Biochemist: An arginine on one of the target's helices offers both a charged tip and a long, greasy stem to an approaching partner. The target is a chloroplastic-like adenylate isopentenyltransferase 1 from Caryophyllales, possibly just one domain, and the binder is an 81-residue minibinder.

Target: MPMELPKEKVVVIMAPTASGKSRLSVEVASRYPSEIINSDKIQVYKGLDITTNKITLEEQLGVPHHLLGNIDSVIHPELSAAEFRSRASSIISEISGRGNLPIVVGGSNSFVYALLANEFNKDLNVFSESGAQVCSELRYNCCLIWIDVSLPVLDEYIKKRVDDMIDSGGLNELAKFHQYDMLHLEPNVGLTKSIGVPEFKEYVSRYGNEMPSWKGDQKQKDLYDKAVNLMKENTCKLAKAQMEKIKFLKQRGWDIKRLNATKSFMALLQGSKNWSTIWETQVLQPTLNIVNSLLEEP

Starting binder: GIQDEIRRIARKHPGDAEAAARELIRWAKREAKRQGPEFYVRAGQELTKLQHTEQFPPYAFKALSRLMNLLIDKVWGGRMN

Here is the predicted structure of the unmutated complex.
Amino acid sequence: MPMELPKEKVVVIMAPTASGKSRLSVEVASRYPSEIINSDKIQVYKGLDITTNKITLEEQLGVPHHLLGNIDSVIHPELSAAEFRSRASSIISEISGRGNLPIVVGGSNSFVYALLANEFNKDLNVFSESGAQVCSELRYNCCLIWIDVSLPVLDEYIKKRVDDMIDSGGLNELAKFHQYDMLHLEPNVGLTKSIGVPEFKEYVSRYGNEMPSWKGDQKQKDLYDKAVNLMKENTCKLAKAQMEKIKFLKQRGWDIKRLNATKSFMALLQGSKNWSTIWETQVLQPTLNIVNSLLEEP
Amino acid sequence: GIQDEIRRIARKHPGDAEAAARELIRWAKREAKRQGPEFYVRAGQELTKLQHTEQFPPYAFKALSRLMNLLIDKVWGGRMN
Repeated sequence: MPMELPKEKVVVIMAPTASGKSRLSVEVASRYPSEIINSDKIQVYKGLDITTNKITLEEQLGVPHHLLGNIDSVIHPELSAAEFRSRASSIISEISGRGNLPIVVGGSNSFVYALLANEFNKDLNVFSESGAQVCSELRYNCCLIWIDVSLPVLDEYIKKRVDDMIDSGGLNELAKFHQYDMLHLEPNVGLTKSIGVPEFKEYVSRYGNEMPSWKGDQKQKDLYDKAVNLMKENTCKLAKAQMEKIKFLKQRGWDIKRLNATKSFMALLQGSKNWSTIWETQVLQPTLNIVNSLLEEP
Repeated sequence: GIQDEIRRIARKHPGDAEAAARELIRWAKREAKRQGPEFYVRAGQELTKLQHTEQFPPYAFKALSRLMNLLIDKVWGGRMN
């Protein structure tokens, strides 16, 4: 009797925003010939690279990235989960055909579910339906890795990351986006929903890309602080929602391997020099062991 | 090739992982300057292939793996995404 062909091997890195997903994916790719497929539903679009925290070209270290910053929001205002399933599955076949390991990375669990579930009903949201049945049969021979950071620690890191992003060109990017790009986009869908866009709308309409100064208008500083705090709050809410969806899939039969990154994030926030050693020991090396075991399967 | 140079440096410093790591760092930085930062990823992949050969001392794998982690850490710094 002929045997079924083995399912393609896919590494999937799942985590809330700011939890080190892209860093881990490049670290895996530095050990195994790999190509990365983005599964963040906002990062698929051209634009807002700083605001959406896309991995930079320098950080990519020459590893090919797919479905990252390459979809035109004018043509595709909102990419559906079904469209992601179609495009990403074709890309997986191409990557595997080259003999490279596909690595799926992103925080959008609806996209991950749509891609990986053997049976996918585009009209059913398994995360919001009471009693909805999760498909536990997967299309690929996957290893599913969850980077878990305790929410209090992750929230502290998120707040720092928002400050760093705004200070490193995020305000200029948001001002330009509101002034030029939004005029041609359907509102409240796709890229226009990026955290930062609605939060800074009032500020940039009044002050453009001007940072508050010590000599400046107190109303400018108050509006700036309001926008920053909303962005921080909404990012923390997103991270919590993403974590709950990962837990939900795990409880419904997905074999998700949890790796606890809390200690490495605590060390990072404290300025400890050993944070990367903790990351290597508690996150990276266990990931590499899981990936190696996957690759050794017949 | 990359594997030959990694082997050469590792064998040049038998039992001295620190000296091997220092020379590998210098070599990797020179090559990345010449070829671009994607060299770090290619070198790491060749290190992984070397891990599967019995001709290569285990302490050299530790030194090279640590090198690759340090180079990636330098590019990323403390940023998590």

Structural biologist: That arginine is Arg23, and the binder meets the site with its third and fourth helices and its tail. Every structure and every shift in binding here comes from a prediction model's assessment, not from measurement.

Biochemist: What comes of Ser65 to Arg with Trp76 to Phe, both in the binder's fourth helix?

Structural biologist: The calculation strongly favors this candidate, which becomes the current lead. Position 65 trades a hydrogen bond to the target's Arg31 for a salt bridge to Glu280 and a hydrogen bond to Gln285. Phe76 loses tryptophan's hydrogen bond to the target's Glu59 backbone but still nestles against Ser22, Arg23, Ile55 and Glu59. The smaller ring may fit better, though neither change can claim the credit alone.

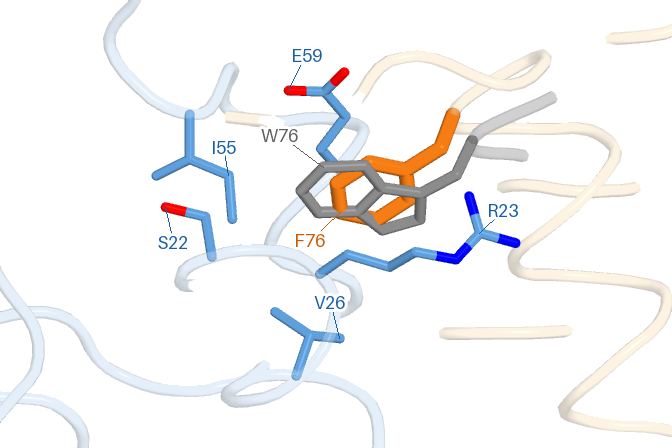
Trp76 to Phe near the target's Arg23, Ile55 and Glu59, with the old side chain gray, the new one orange and target residues blue. Throughout, dashed lines are the polar contacts of just the one model drawn; a bond that most other predictions lack is treated as absent in the text.

Biochemist: And Gln51 to Phe in the third helix, with Phe61 to Arg in the fourth?

Structural biologist: The pair is computed to be favorable, and both join the current lead. Gln51 hydrogen-bonds to the target's Ser30 backbone, whereas Phe51 lies against Ser30 and Arg31. Binder position 61 switches from resting on Arg31 to hydrogen-bonding with its backbone. Packing and polar roles swap places, perhaps fitting this helix end better, even though the binder's Arg65 loses Glu280 and Gln285.

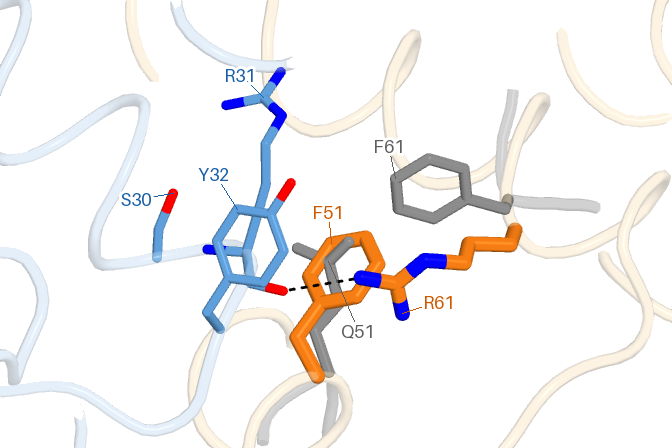
Gln51 to Phe and Phe61 to Arg beside the target's Ser30, Arg31 and Tyr32.

Biochemist: What about Phe76 to Arg?

Structural biologist: It is disfavored by the calculation, so Phe76 stays. Arginine gains a hydrogen bond to the target's Ser22 but gives up the ring's contacts with Val26 and Ile55, and brings positive charge near Arg23. I infer that this hollow prefers an uncharged, hydrophobic occupant.

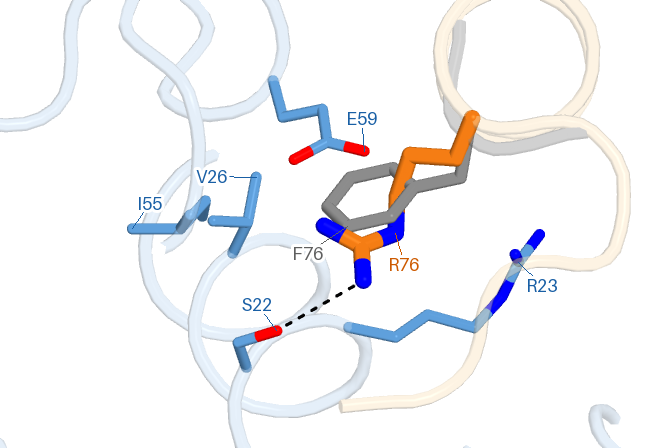
Phe76 to Arg among the target's Ser22, Arg23, Val26, Ile55 and Glu59.

Biochemist: How does Met80 to Arg fare, in the tail?

Structural biologist: That is computed to be unfavorable, and the current lead stands. Methionine fills a pocket lined by the target's Gly20, Arg23, Tyr157, Phe265, Leu268, Trp275 and Trp279. Arginine adds a backbone hydrogen bond to Arg161 but loses Leu268 and Trp279. A charge in this largely nonpolar pocket, close to Arg23, is probably costly.

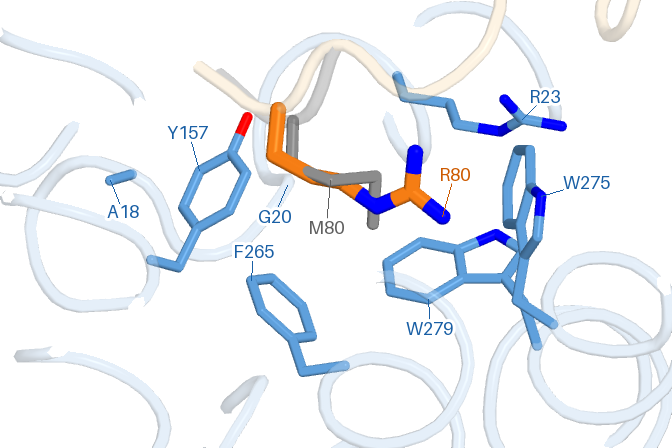
Met80 to Arg near the target's Arg23, Tyr157, Phe265, Trp275 and Trp279.

Biochemist: Suppose Thr48 to His, in the third helix, comes with Ile72 to Ala, in the fourth.

Structural biologist: The calculation strongly disfavors them, and neither is kept. Thr48 touches the target's Ser30 and hydrogen-bonds to the Leu61 backbone, while histidine meets Val63 instead. Ile72 sits against the target's Arg23, Glu27 and Leu61, which alanine only grazes. A lost hydrogen bond and a gap in the packing could each contribute.

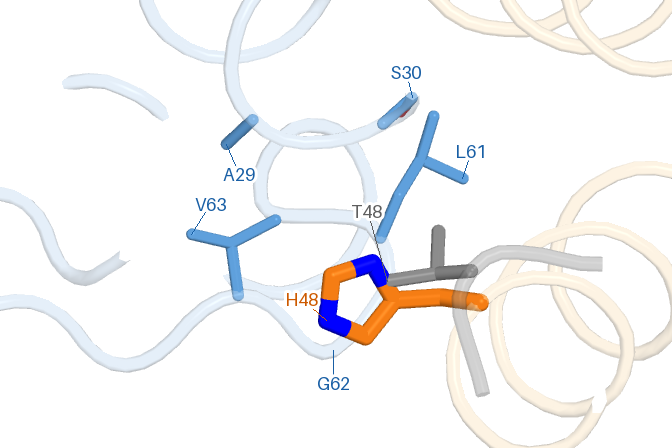
Thr48 to His beside the target's Ser30, Leu61 and Val63.

Biochemist: What of Ile72 to Leu with Met80 to Phe?

Structural biologist: This candidate is computed to be highly unfavorable and is dropped. Leucine retains the target's Glu27 and Leu61 but lets go of Arg23, while Phe80 has the same neighbors as methionine. The contacts hardly explain so large a penalty. Shape may matter, since leucine branches differently and a ring is stiffer than methionine.

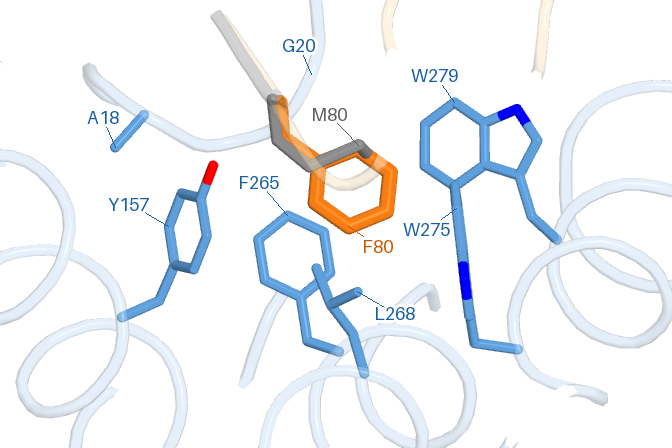
Met80 to Phe among the target's Tyr157, Phe265, Leu268, Trp275 and Trp279.

Biochemist: And Met68 to Tyr in the fourth helix, with Arg79 to Lys in the tail?

Structural biologist: They are disfavored, leaving the current lead in place. Met68 spans the target's Ser30 and Arg31, but tyrosine touches only Ser30. Lysine preserves the salt bridge to the target's Glu59 and gains a backbone bond to Arg23, yet lacks arginine's hydrogen bonds to Asn53 and the Lys54 backbone. Charge alone may not replace arginine's forked tip, though the tyrosine could also be responsible.

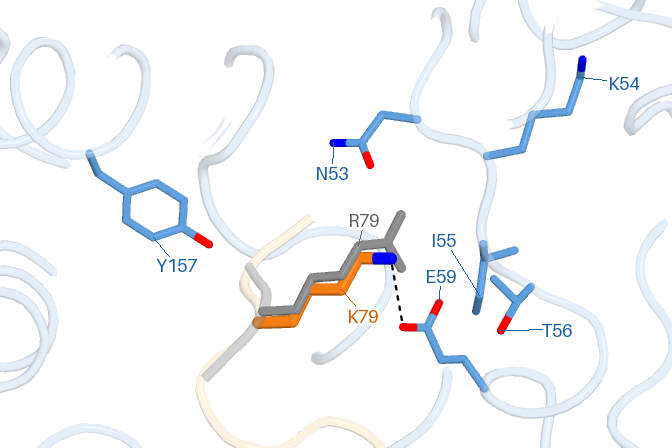
Arg79 to Lys near the target's Asn53, Lys54 and Glu59.

Biochemist: How about His52 to Met in the third helix, plus Asn81 to Ser at the tail's tip?

Structural biologist: The combination is computed to be unfavorable, so it is set aside. His52 hydrogen-bonds to the target's Ala29 and Tyr32 backbones and leans on Tyr32 and Pro33, whereas methionine keeps only Pro33. Ser81 holds asparagine's main-chain bonds to the target's Lys21 and Ser22 but loses those to Gly20, Arg23 and Glu59. Either loss of polar anchoring might matter.

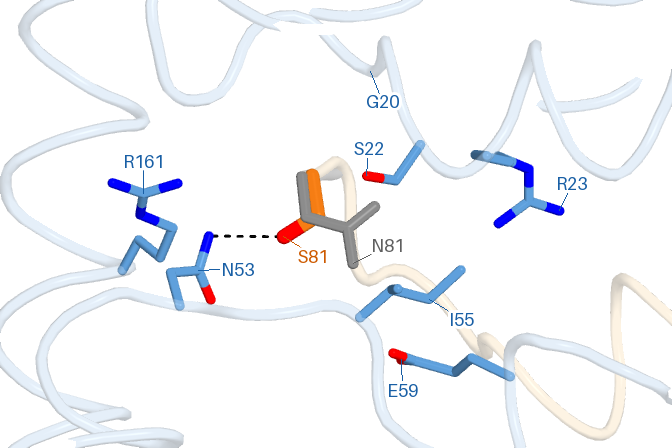
Asn81 to Ser near the target's Gly20, Ser22, Arg23 and Glu59.

Biochemist: What if Asn81 to Ser accompanies Phe51 to Asp?

Structural biologist: That is heavily disfavored by the calculation, and both are rejected. Aspartate scarcely reaches the target's Ser30, where phenylalanine covers Ser30 and Arg31. Ser81 keeps its main-chain bonds, including to Gly20, but again loses Arg23 and Glu59. The steeper fall suggests that the ring is valuable, although serine's own cost is unknown.

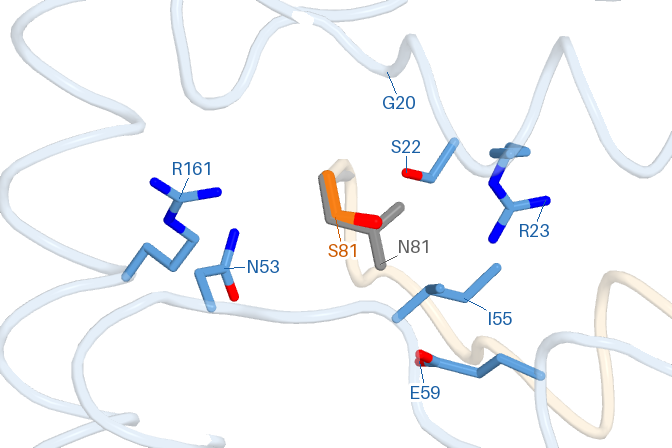
Asn81 to Ser beside the target's Ser22, Arg23, Asn53 and Glu59.

Biochemist: What does Val41 to Arg do, in the third helix?

Structural biologist: The calculation is essentially indifferent, and Val41 remains. Either side chain rests against the target's Glu58, and arginine forms no salt bridge there. An opposite charge nearby does not guarantee a gain.

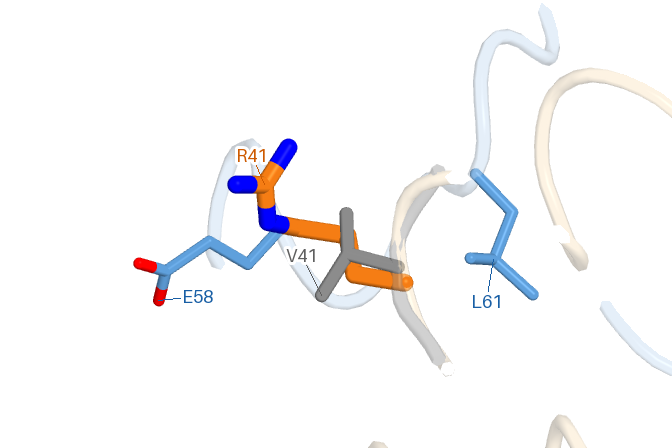
Val41 to Arg beside the target's Glu58 and Leu61.

Biochemist: And Met68 to Glu with Arg79 to Phe?

Structural biologist: They are computed to be very unfavorable, so the current lead holds. Glu68 replaces packing on the target's Ser30 and Arg31 with a hydrogen bond to Ser30. Phe79 abandons the target's Asn53, Lys54 and Glu59 for the aromatic pocket where the binder's Met80 normally sits. That apparent rearrangement of the tail may share the blame with the lost helix packing.

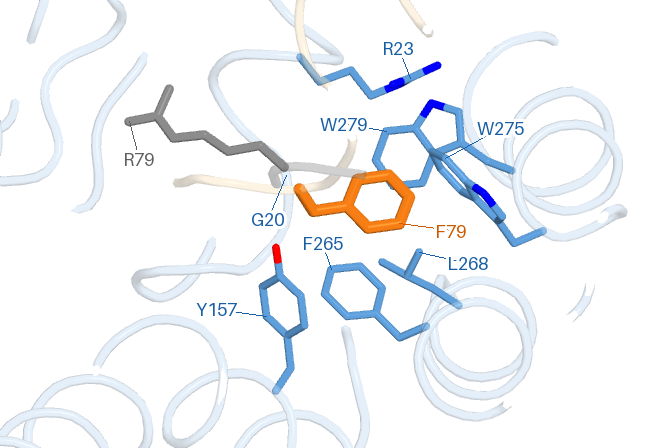
Arg79 to Phe with the target's Tyr157, Phe265, Trp275 and Trp279.

Biochemist: What about Arg65 to Ser, restoring the starting residue?

Structural biologist: The calculation favors it, and this becomes the current lead. Arg65, no longer paired with the target's Glu280, sits near the like-charged Arg31. Serine keeps the backbone hydrogen bond to Arg31 and adds another from its side chain, plausibly also relieving repulsion. This hints that Phe76 drives the earlier joint gain, though the surroundings differ now.

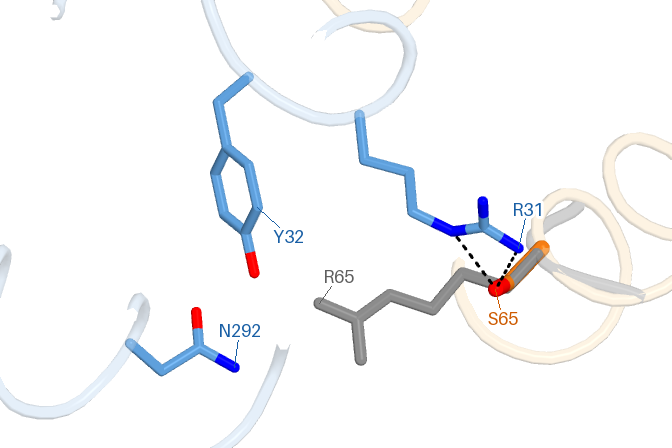
Arg65 to Ser beside the target's Arg31 and Tyr32.

Biochemist: How do the binder's Arg61 to Met and Ile72 to Tyr fare together?

Structural biologist: They are disfavored and not carried forward. Met61 loses the hydrogen bond to the target's Arg31 backbone and finds no lasting partner. Tyr72 gains hydrogen bonds to the target's Glu27, Ser30 and Arg31 but surrenders isoleucine's packing on Arg23 and Val26. The new bonds apparently cannot offset the combined losses.

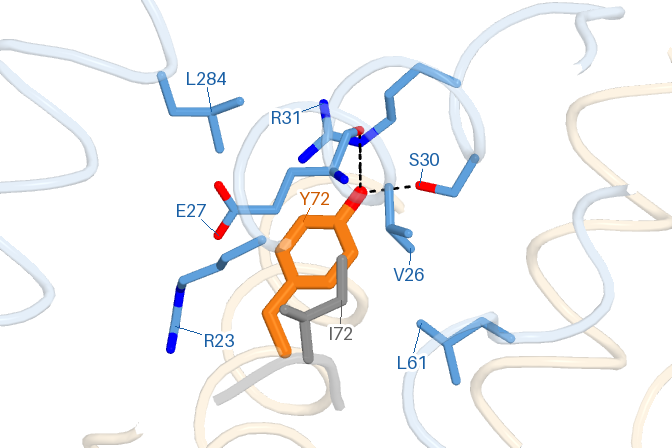
Ile72 to Tyr among the target's Arg23, Val26, Glu27, Ser30 and Arg31.

Biochemist: And Phe51 to Tyr?

Structural biologist: It is computed to be about neutral, so Phe51 stays. Both rings lie on the target's Ser30 and Arg31, and the hydroxyl adds no bond to the target.

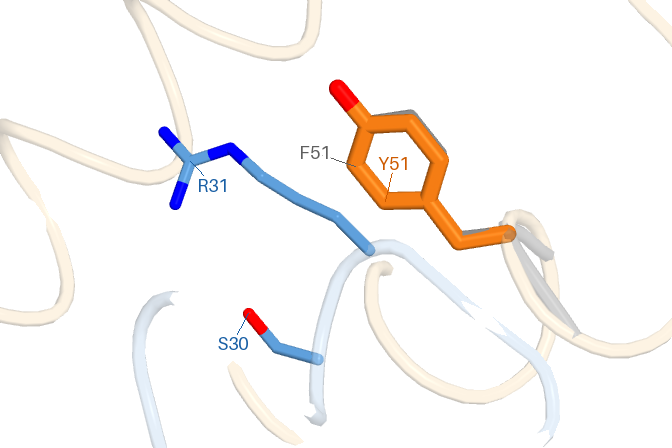
Phe51 to Tyr against the target's Ser30 and Arg31.

Biochemist: Which design comes out best overall?

Structural biologist: The current lead, carrying Gln51 to Phe, Phe61 to Arg and Trp76 to Phe. It is strongly favored over the start, with a confidently predicted interface.

Final binder: GIQDEIRRIARKHPGDAEAAARELIRWAKREAKRQGPEFYVRAGQELTKLFHTEQFPPYARKALSRLMNLLIDKVFGGRMN

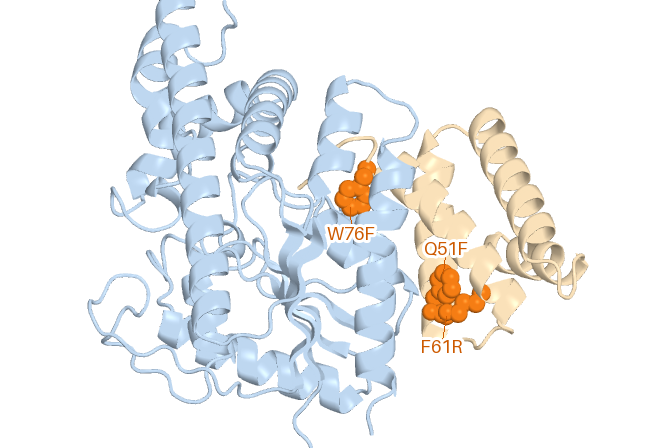
The final complex, with the target pale blue, the binder pale orange and side chains differing from the start as orange spheres.

Biochemist: So what does this target want from a binder?

Structural biologist: The predictions favor uncharged packing around the target's Arg23, with binder Phe76 against Val26 and Ile55, and Met80 in the aromatic pocket. Around the target's Ser30 and Arg31, they favor a small hydrogen-bonding residue at binder position 65 and accept either phenylalanine or tyrosine at 51. Position 41 takes valine or arginine.

On evidence from paired changes only, they also favor keeping the binder's Met68 and Ile72 for packing, and its Thr48, His52, Arg61, Arg79 and Asn81 for hydrogen bonds, many to the target's backbone. They weigh against trading packing for polar contacts at 68 or 72, and most clearly against arginine at 65, 76 or 80, where it crowds the target's own arginines.